User: The target, a histidine kinase from Phyllobacteriaceae or one domain of it, is: MGKPLVLVVDDEALIALDMESTLSEAGFAVALAATCSQAKRFLADHTPAAAILDVRLSDGETVDAAKTLAARAVPFVVYSGLGVEETHEAFSPGVRVMKPAGPAEVVRALKAMTAGQQKMTG
The starting 69-residue minibinder is: SPAERRELIREIMRYAIRLALRLVRRQGSPAALDRLVRSIPSYRAKLEALSEEELRRRLARRRRRAEAQ

The predicted pose of the binder on its target:
Amino acid sequence: MGKPLVLVVDDEALIALDMESTLSEAGFAVALAATCSQAKRFLADHTPAAAILDVRLSDGETVDAAKTLAARAVPFVVYSGLGVEETHEAFSPGVRVMKPAGPAEVVRALKAMTAGQQKMTG
Amino acid sequence: SPAERRELIREIMRYAIRLALRLVRRQGSPAALDRLVRSIPSYRAKLEALSEEELRRRLARRRRRAEAQ
């Protein structure tokens, strides 16, 4: 089986690169999207094994991506400085990691979510 | 040591900005470049909160990523 693919949606290039590096070292393939439009385009053609979503991007909130991932039962991390009551309910199925947590904490949360699924299928 | 920490952070920033500029150029947007520039101080502050061991690991990852280009 090839490497599981993680979609990282974040418009801060430095953060996206940190996530990519950490995920690649952990054995994941990575796709990057910097806008809601890019994320929508990616999800139209692919279903990743997991995703990391920043809540707000330059072209809006990643609500549609969150809805799509949830509908496909794809686990995702919500990487935000905003509390639960400050984010759209579409993000509630995601596991929250609060900024300024580093990429290692985000990837750890993602691995914990996907490890449970892998054990259930193994 | 404080001097070693500052040098590690400086090196990480140099590689990170080089790689980030490649991503921003693909977008071809002045807004993306402006966002990158504005994000530098907060990104540096995040690095300053890390242990020296974590800084060394990040620098090694950045070098490998940059060399793979």
Where do they meet?

Expert: Binder helices 1 and 2 cover a hydrophobic patch formed by target A13, L14, I15 and L17. Arginines on helices 2 and 3 pair with the target's acidic D11, D18, E20 and E25. All structures and outcomes here are computed predictions, not verified by measurement.

User: What does Y43M/R61Y do to the binder in the first round?

Expert: Y43, on helix 2, lies against target L14 and I15 and hydrogen-bonds to D18; R61, on helix 3, touches target E25. The variant is predicted to bind far more weakly. No reliable pose emerges, and losing the tyrosine's packing and hydrogen bond is one possible cause.

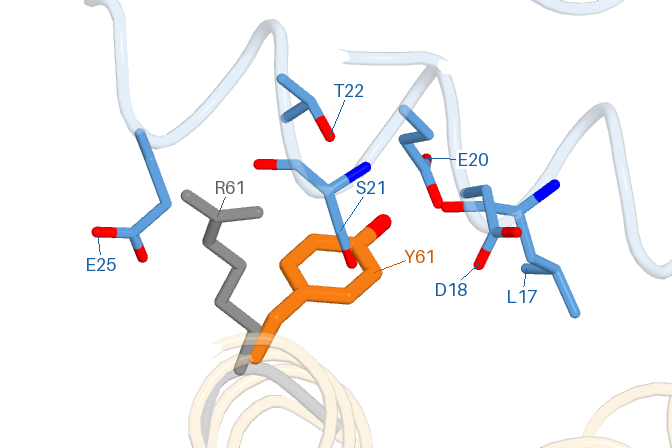
R61Y overlaid on the starting pose near target S21 and E25, with the old side chain gray, the new orange and target residues blue. Each close-up shows one of several predicted models, with close polar atoms joined by dashes; the description keeps to bonds found in a majority of the models.

User: And L23I/Y43E/R64K?

Expert: Besides Y43, this changes L23, which touches target L17 and L32, and R64, which pairs with target E25. The predicted effect is strongly negative, with no dependable placement. A glutamate at 43 may repel target D18.

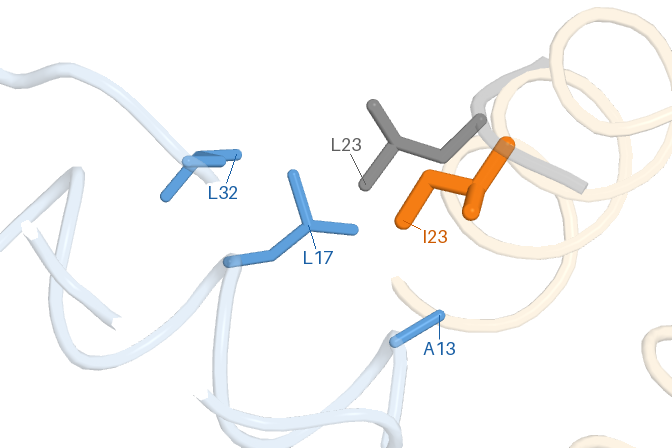
L23I on the starting pose, near target L17 and L32.

User: What about S39P/K46G?

Expert: These helix 2 residues only graze target L14 and I15, respectively. The pair is computed to be highly unfavorable. The binding geometry is unresolved, perhaps because proline and glycine both tend to weaken helices.

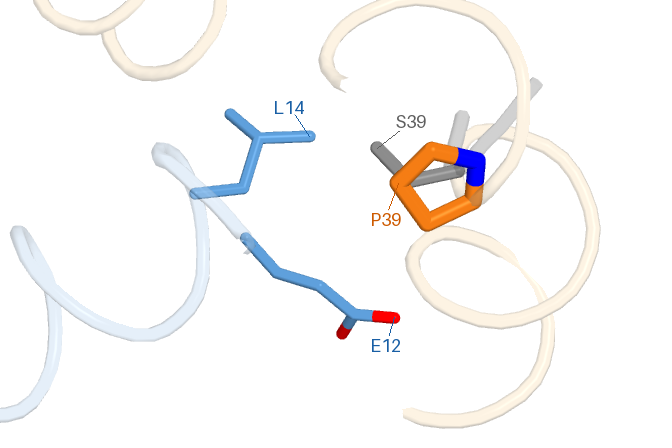
S39P on the starting pose, near target E12 and L14.

User: How does R65E fare?

Expert: R65, on helix 3, forms a salt bridge with target E20. Reversing its charge is predicted to stabilize the complex, making this the baseline for further substitutions. E65 hydrogen-bonds to target S21 instead, and may also ease repulsion within its arginine-rich helix.

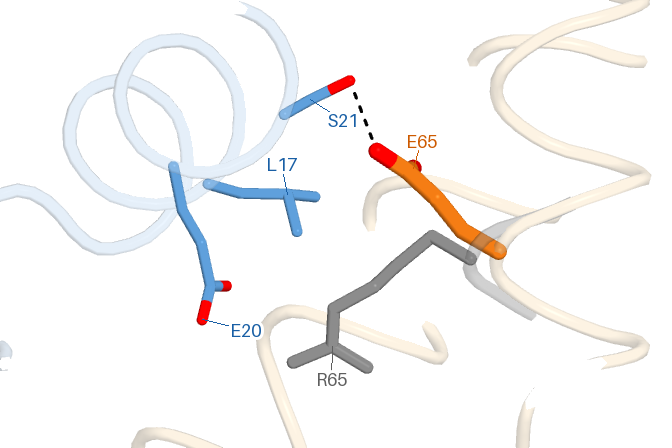
R65E with target L17, E20 and S21.

User: What happens with Y43E/E65L?

Expert: Y43 hydrogen-bonds to target D18, and E65 to target S21. Much weaker binding is predicted, without a clear pose. Leucine's side chain cannot hydrogen-bond, and glutamate probably makes a poor neighbor for D18.

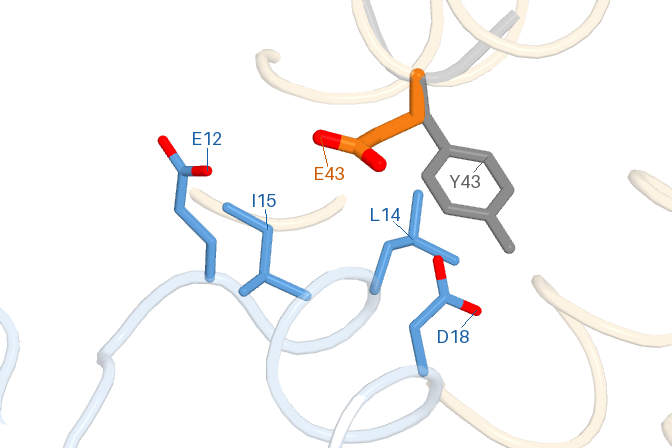
Y43E on the baseline pose, near target L14 and D18.

User: And L19V/R35A/Y43I?

Expert: L19 rests on target L17, R35 pairs with target D11, and Y43 spans target L14 and D18. This set is predicted to destabilize the complex greatly. Its contacts are uncertain, but the shorter side chains plausibly give up both packing and polar bonds.

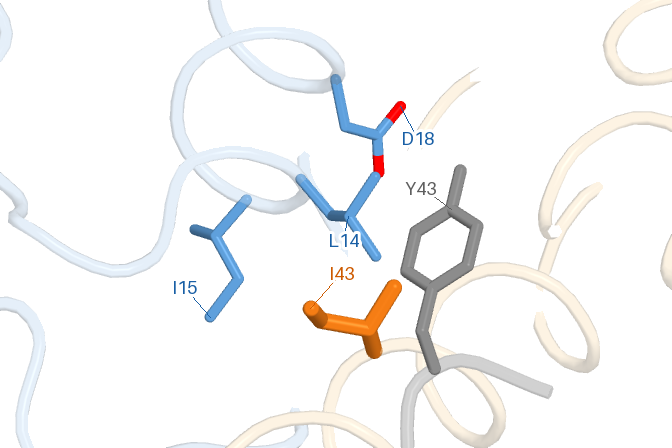
Y43I with target L14, I15 and D18.

User: What does A16D/A20L/I40F do?

Expert: On helix 1, A16 skims target L14 and L17, while A20 sits against target A13 and L14. I40, on helix 2, also brushes that L14. The result is computed to be very unfavorable, with no settled pose. Added bulk or charge may fit poorly against this hydrophobic patch.

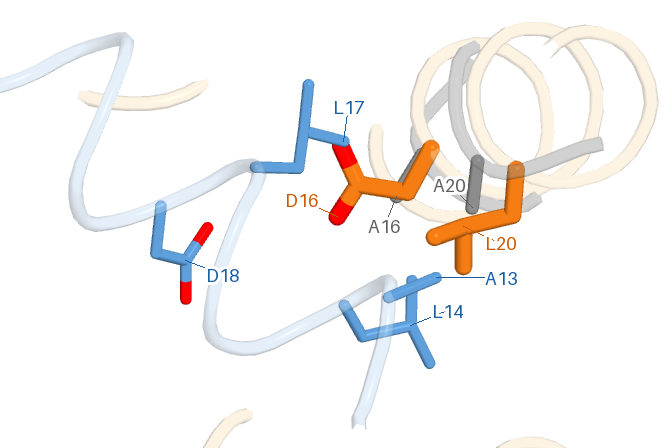
A20L and A16D on the baseline pose, near target A13, L14 and L17.

User: How about Q27E/R35L/R61P?

Expert: Q27 touches target A34, while R35 and R61 form salt bridges with target D11 and E25. The predicted effect is sharply negative, and the binder cannot be placed reliably. It loses positive charge facing an acidic surface, and proline may distort helix 3.

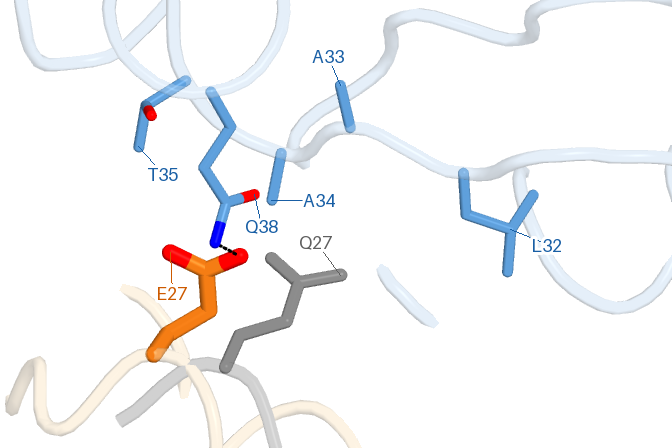
Q27E with target A34 and T35.

User: What does K46Q do alone?

Expert: K46 has no lasting target contact. Predicted binding is essentially unchanged, so the baseline keeps lysine. Q46 packs against target I15 and P100 and hydrogen-bonds to Y79 and the A101 backbone; the contacts do not explain why no gain follows.

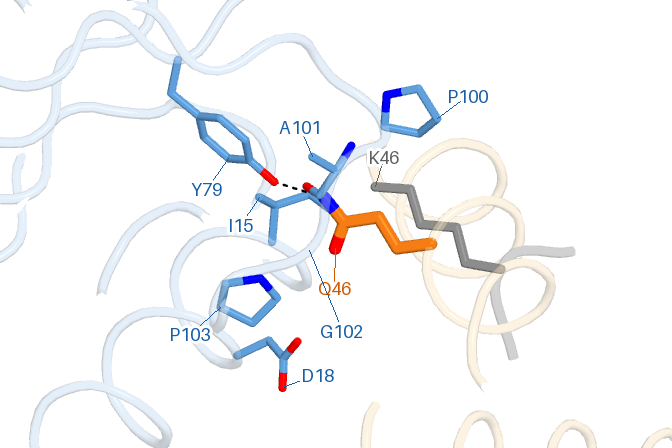
K46Q with target I15, Y79, P100 and A101.

User: And A45F/K46Q/R58K?

Expert: Neither A45 nor K46 steadily touches the target, while R58 pairs with target D18. This variant is predicted to bind more tightly and becomes the baseline. F45 meets target P100, Q46 reaches target I15, P100 and Y79, and K58 keeps the salt bridge. The pose shifts: binder L19 and A20 lose their packing, while binder I17, R35 and S39 pick up target L14, A34 and E12, respectively. Aromatic rings pack well against proline, which may help, but no single substitution can take the credit.

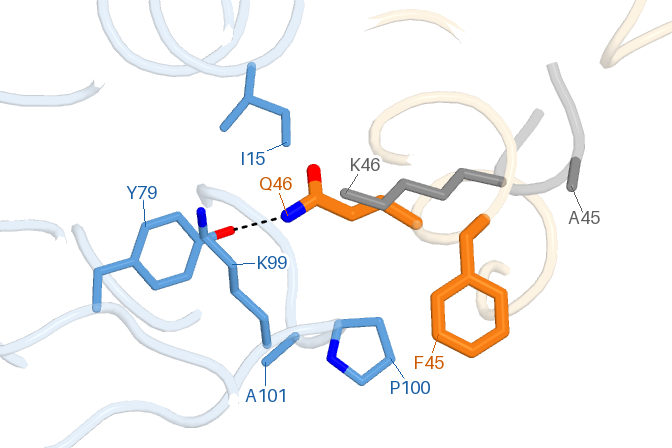
K46Q and A45F with target I15, Y79 and P100.

User: What comes of A20V/F45S?

Expert: A20 now only grazes target L14 and L17, and F45 covers target P100. Binding is predicted to be far weaker, with the pose undetermined. Losing the ring, crowding position 20, or both could be responsible.

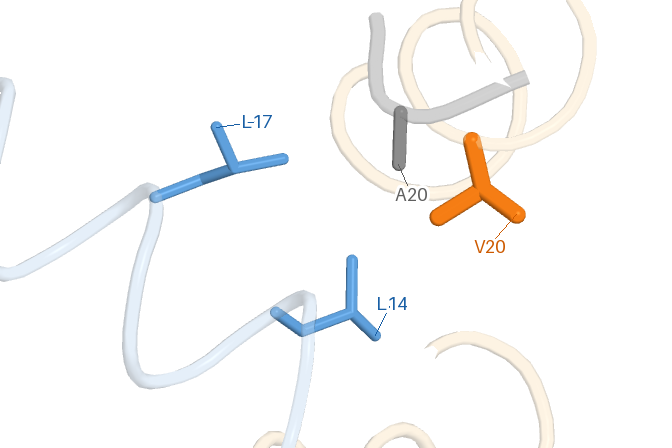
A20V on the baseline pose, near target L14 and L17.

User: What about A49R?

Expert: A49, on helix 2, makes no persistent target contact. The substitution is computed to be strongly unfavorable. R49 finds no steady partner either, yet the pose shifts, restoring packing by binder L19 and A20 and undoing the recent gains at I17, R35 and S39. Why it shifts is unclear.

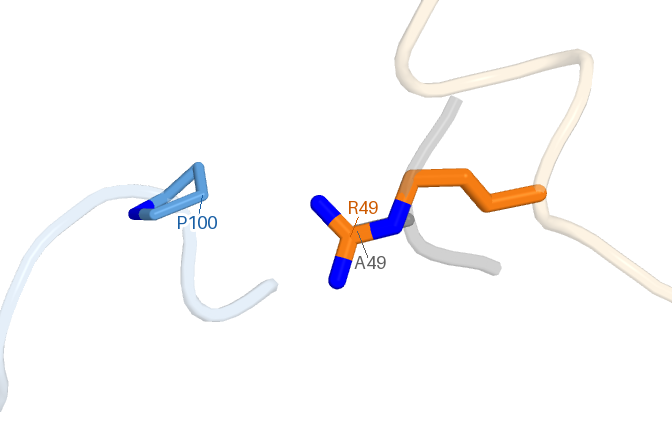
A49R with target P100.

User: How does F45Y/K58Y/R62H compare?

Expert: F45 touches target P100, and K58 and R62 both pair with target D18. The predicted effect is about neutral, so the baseline stands. Y45 retains the proline contact, Y58 hydrogen-bonds to target D18 and touches P103, and H62 disengages. Y58's contacts may offset the lost salt bridges and some lost Q46 packing.

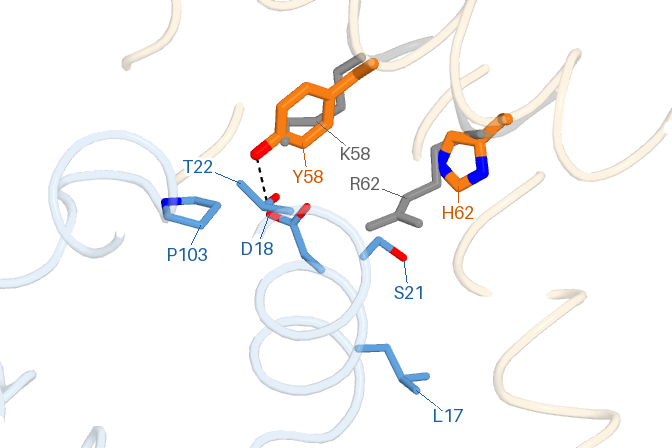
K58Y and R62H with target D18 and P103.

User: And S39I?

Expert: S39 nestles against target E12, A13 and L14, hydrogen-bonding to the L14 backbone. Isoleucine is predicted to destabilize the complex severely, leaving no trustworthy pose. It lacks the hydroxyl and is probably too large for this spot.

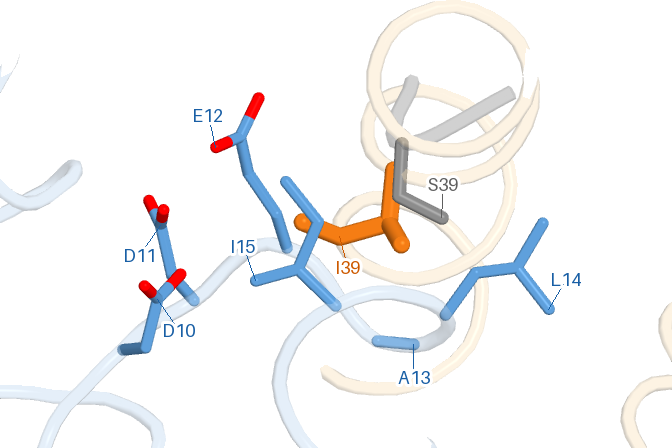
S39I on the baseline pose, near target E12, A13 and L14.

User: What happens with L36V/A49R?

Expert: L36, on helix 2, leans on target L14, while A49 has no steady partner. The pair is predicted to bind far more tightly and becomes the baseline. V36 packs against target A13, R49 reaches target P100, and Y43 regains its hydrogen bond to target D18. Since A49R alone is computed to be unfavorable, valine makes the difference here, perhaps by letting helix 2 seat better. L36V alone is untested.

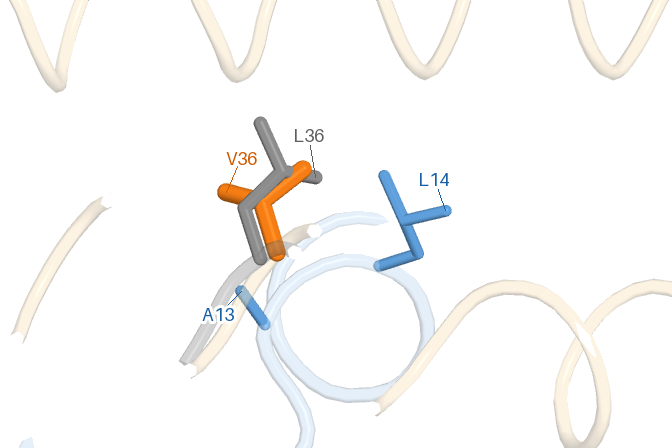
L36V with target A13 and L14.

User: How about R49G/K58R?

Expert: R49 lies against target P100, and K58 pairs with target D18. A large negative effect is predicted. R58 keeps the salt bridge and touches target P103, but G49 loses contact and Q46 slips off target I15. Lost packing and a more flexible helix are plausible causes, though R58 may contribute.

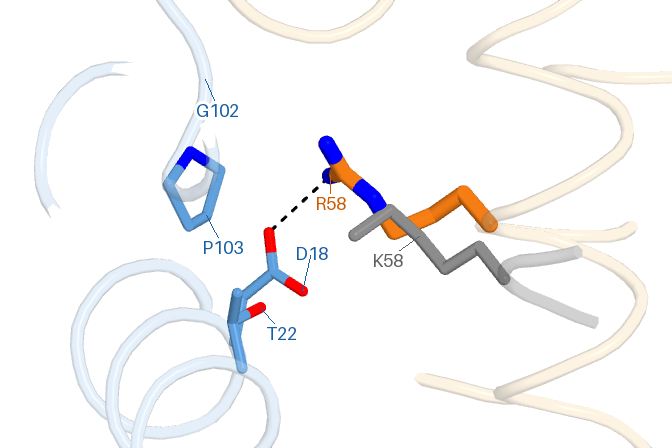
K58R with target D18 and P103.

User: What does R35M/V36I/Y43R do?

Expert: R35 contacts target D11, A34 and the A13 backbone; V36 touches target A13; Y43 spans target L14, I15 and D18. The combination is computed to be very unfavorable. Those contacts largely persist, with I36 adding target L14 and R43 forming a salt bridge to D18. However, binder L23 and I40 lose target L17 and L14, suggesting that extra charge pairing cannot replace hydrophobic fit.

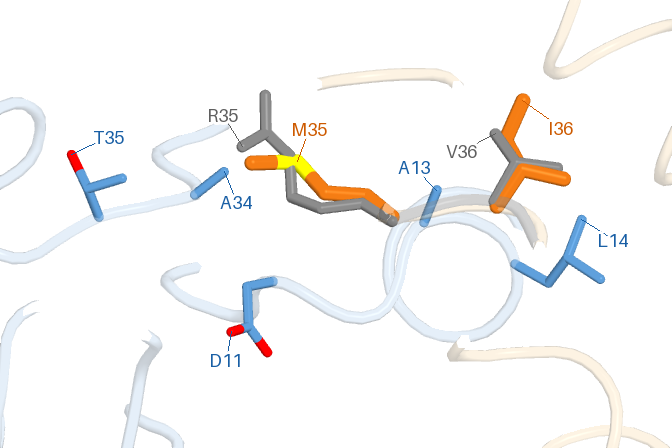
R35M and V36I with target D11, A13, L14 and A34.

User: And I40F/S42Y?

Expert: I40 packs against target L14, and S42 hydrogen-bonds to target E12. The variant is predicted to bind much more weakly. It has no well-defined pose, possibly because the large rings crowd helix 2 away from the target.

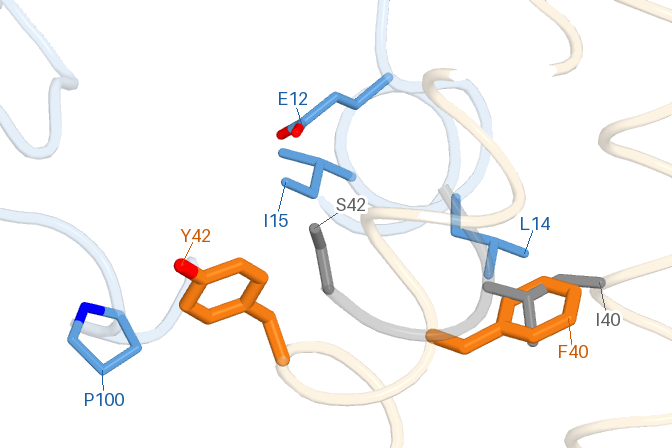
S42Y and I40F with target E12 and L14.

User: Which design is best overall?

Expert: It carries L36V/A45F/K46Q/A49R/R58K/R65E, has a confidently modelled interface, and is predicted to bind far more tightly than the start. Its sequence is: SPAERRELIREIMRYAIRLALRLVRRQGSPAALDRVVRSIPSYRFQLERLSEEELRRKLARRRREAEAQ

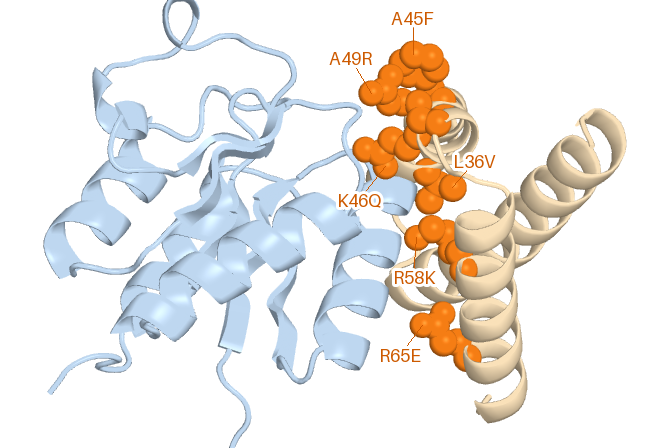
The final complex, with the target pale blue, the binder pale orange and side chains differing from the start as orange spheres.

User: What does this target want from a binder?

Expert: The predictions favor a closely fitting helix 2, with valine at 36 against target A13, isoleucine at 40 against target L14, and serines at 39 and 42 bonding to the target's L14 backbone and E12. Tyrosine at 43 links the hydrophobic patch to target D18; every variant replacing it fares far worse, though none changes it alone. Around target P100, they favor an aromatic at 45, glutamine at 46 and, together with V36, arginine at 49.

On helix 1, hydrophobic I17 and L23 cover target L14 and L17. Helix 3 supplies polar partners: K58 and R62 for target D18, R61 and R64 for target E25, and E65 for target S21.

The predictions disfavor a bulky hydrophobic residue at 39. Less certainly, since these substitutions come in groups, they also disfavor added bulk at 20, 40 and 42, an acid at 43, and proline or glycine within the helices.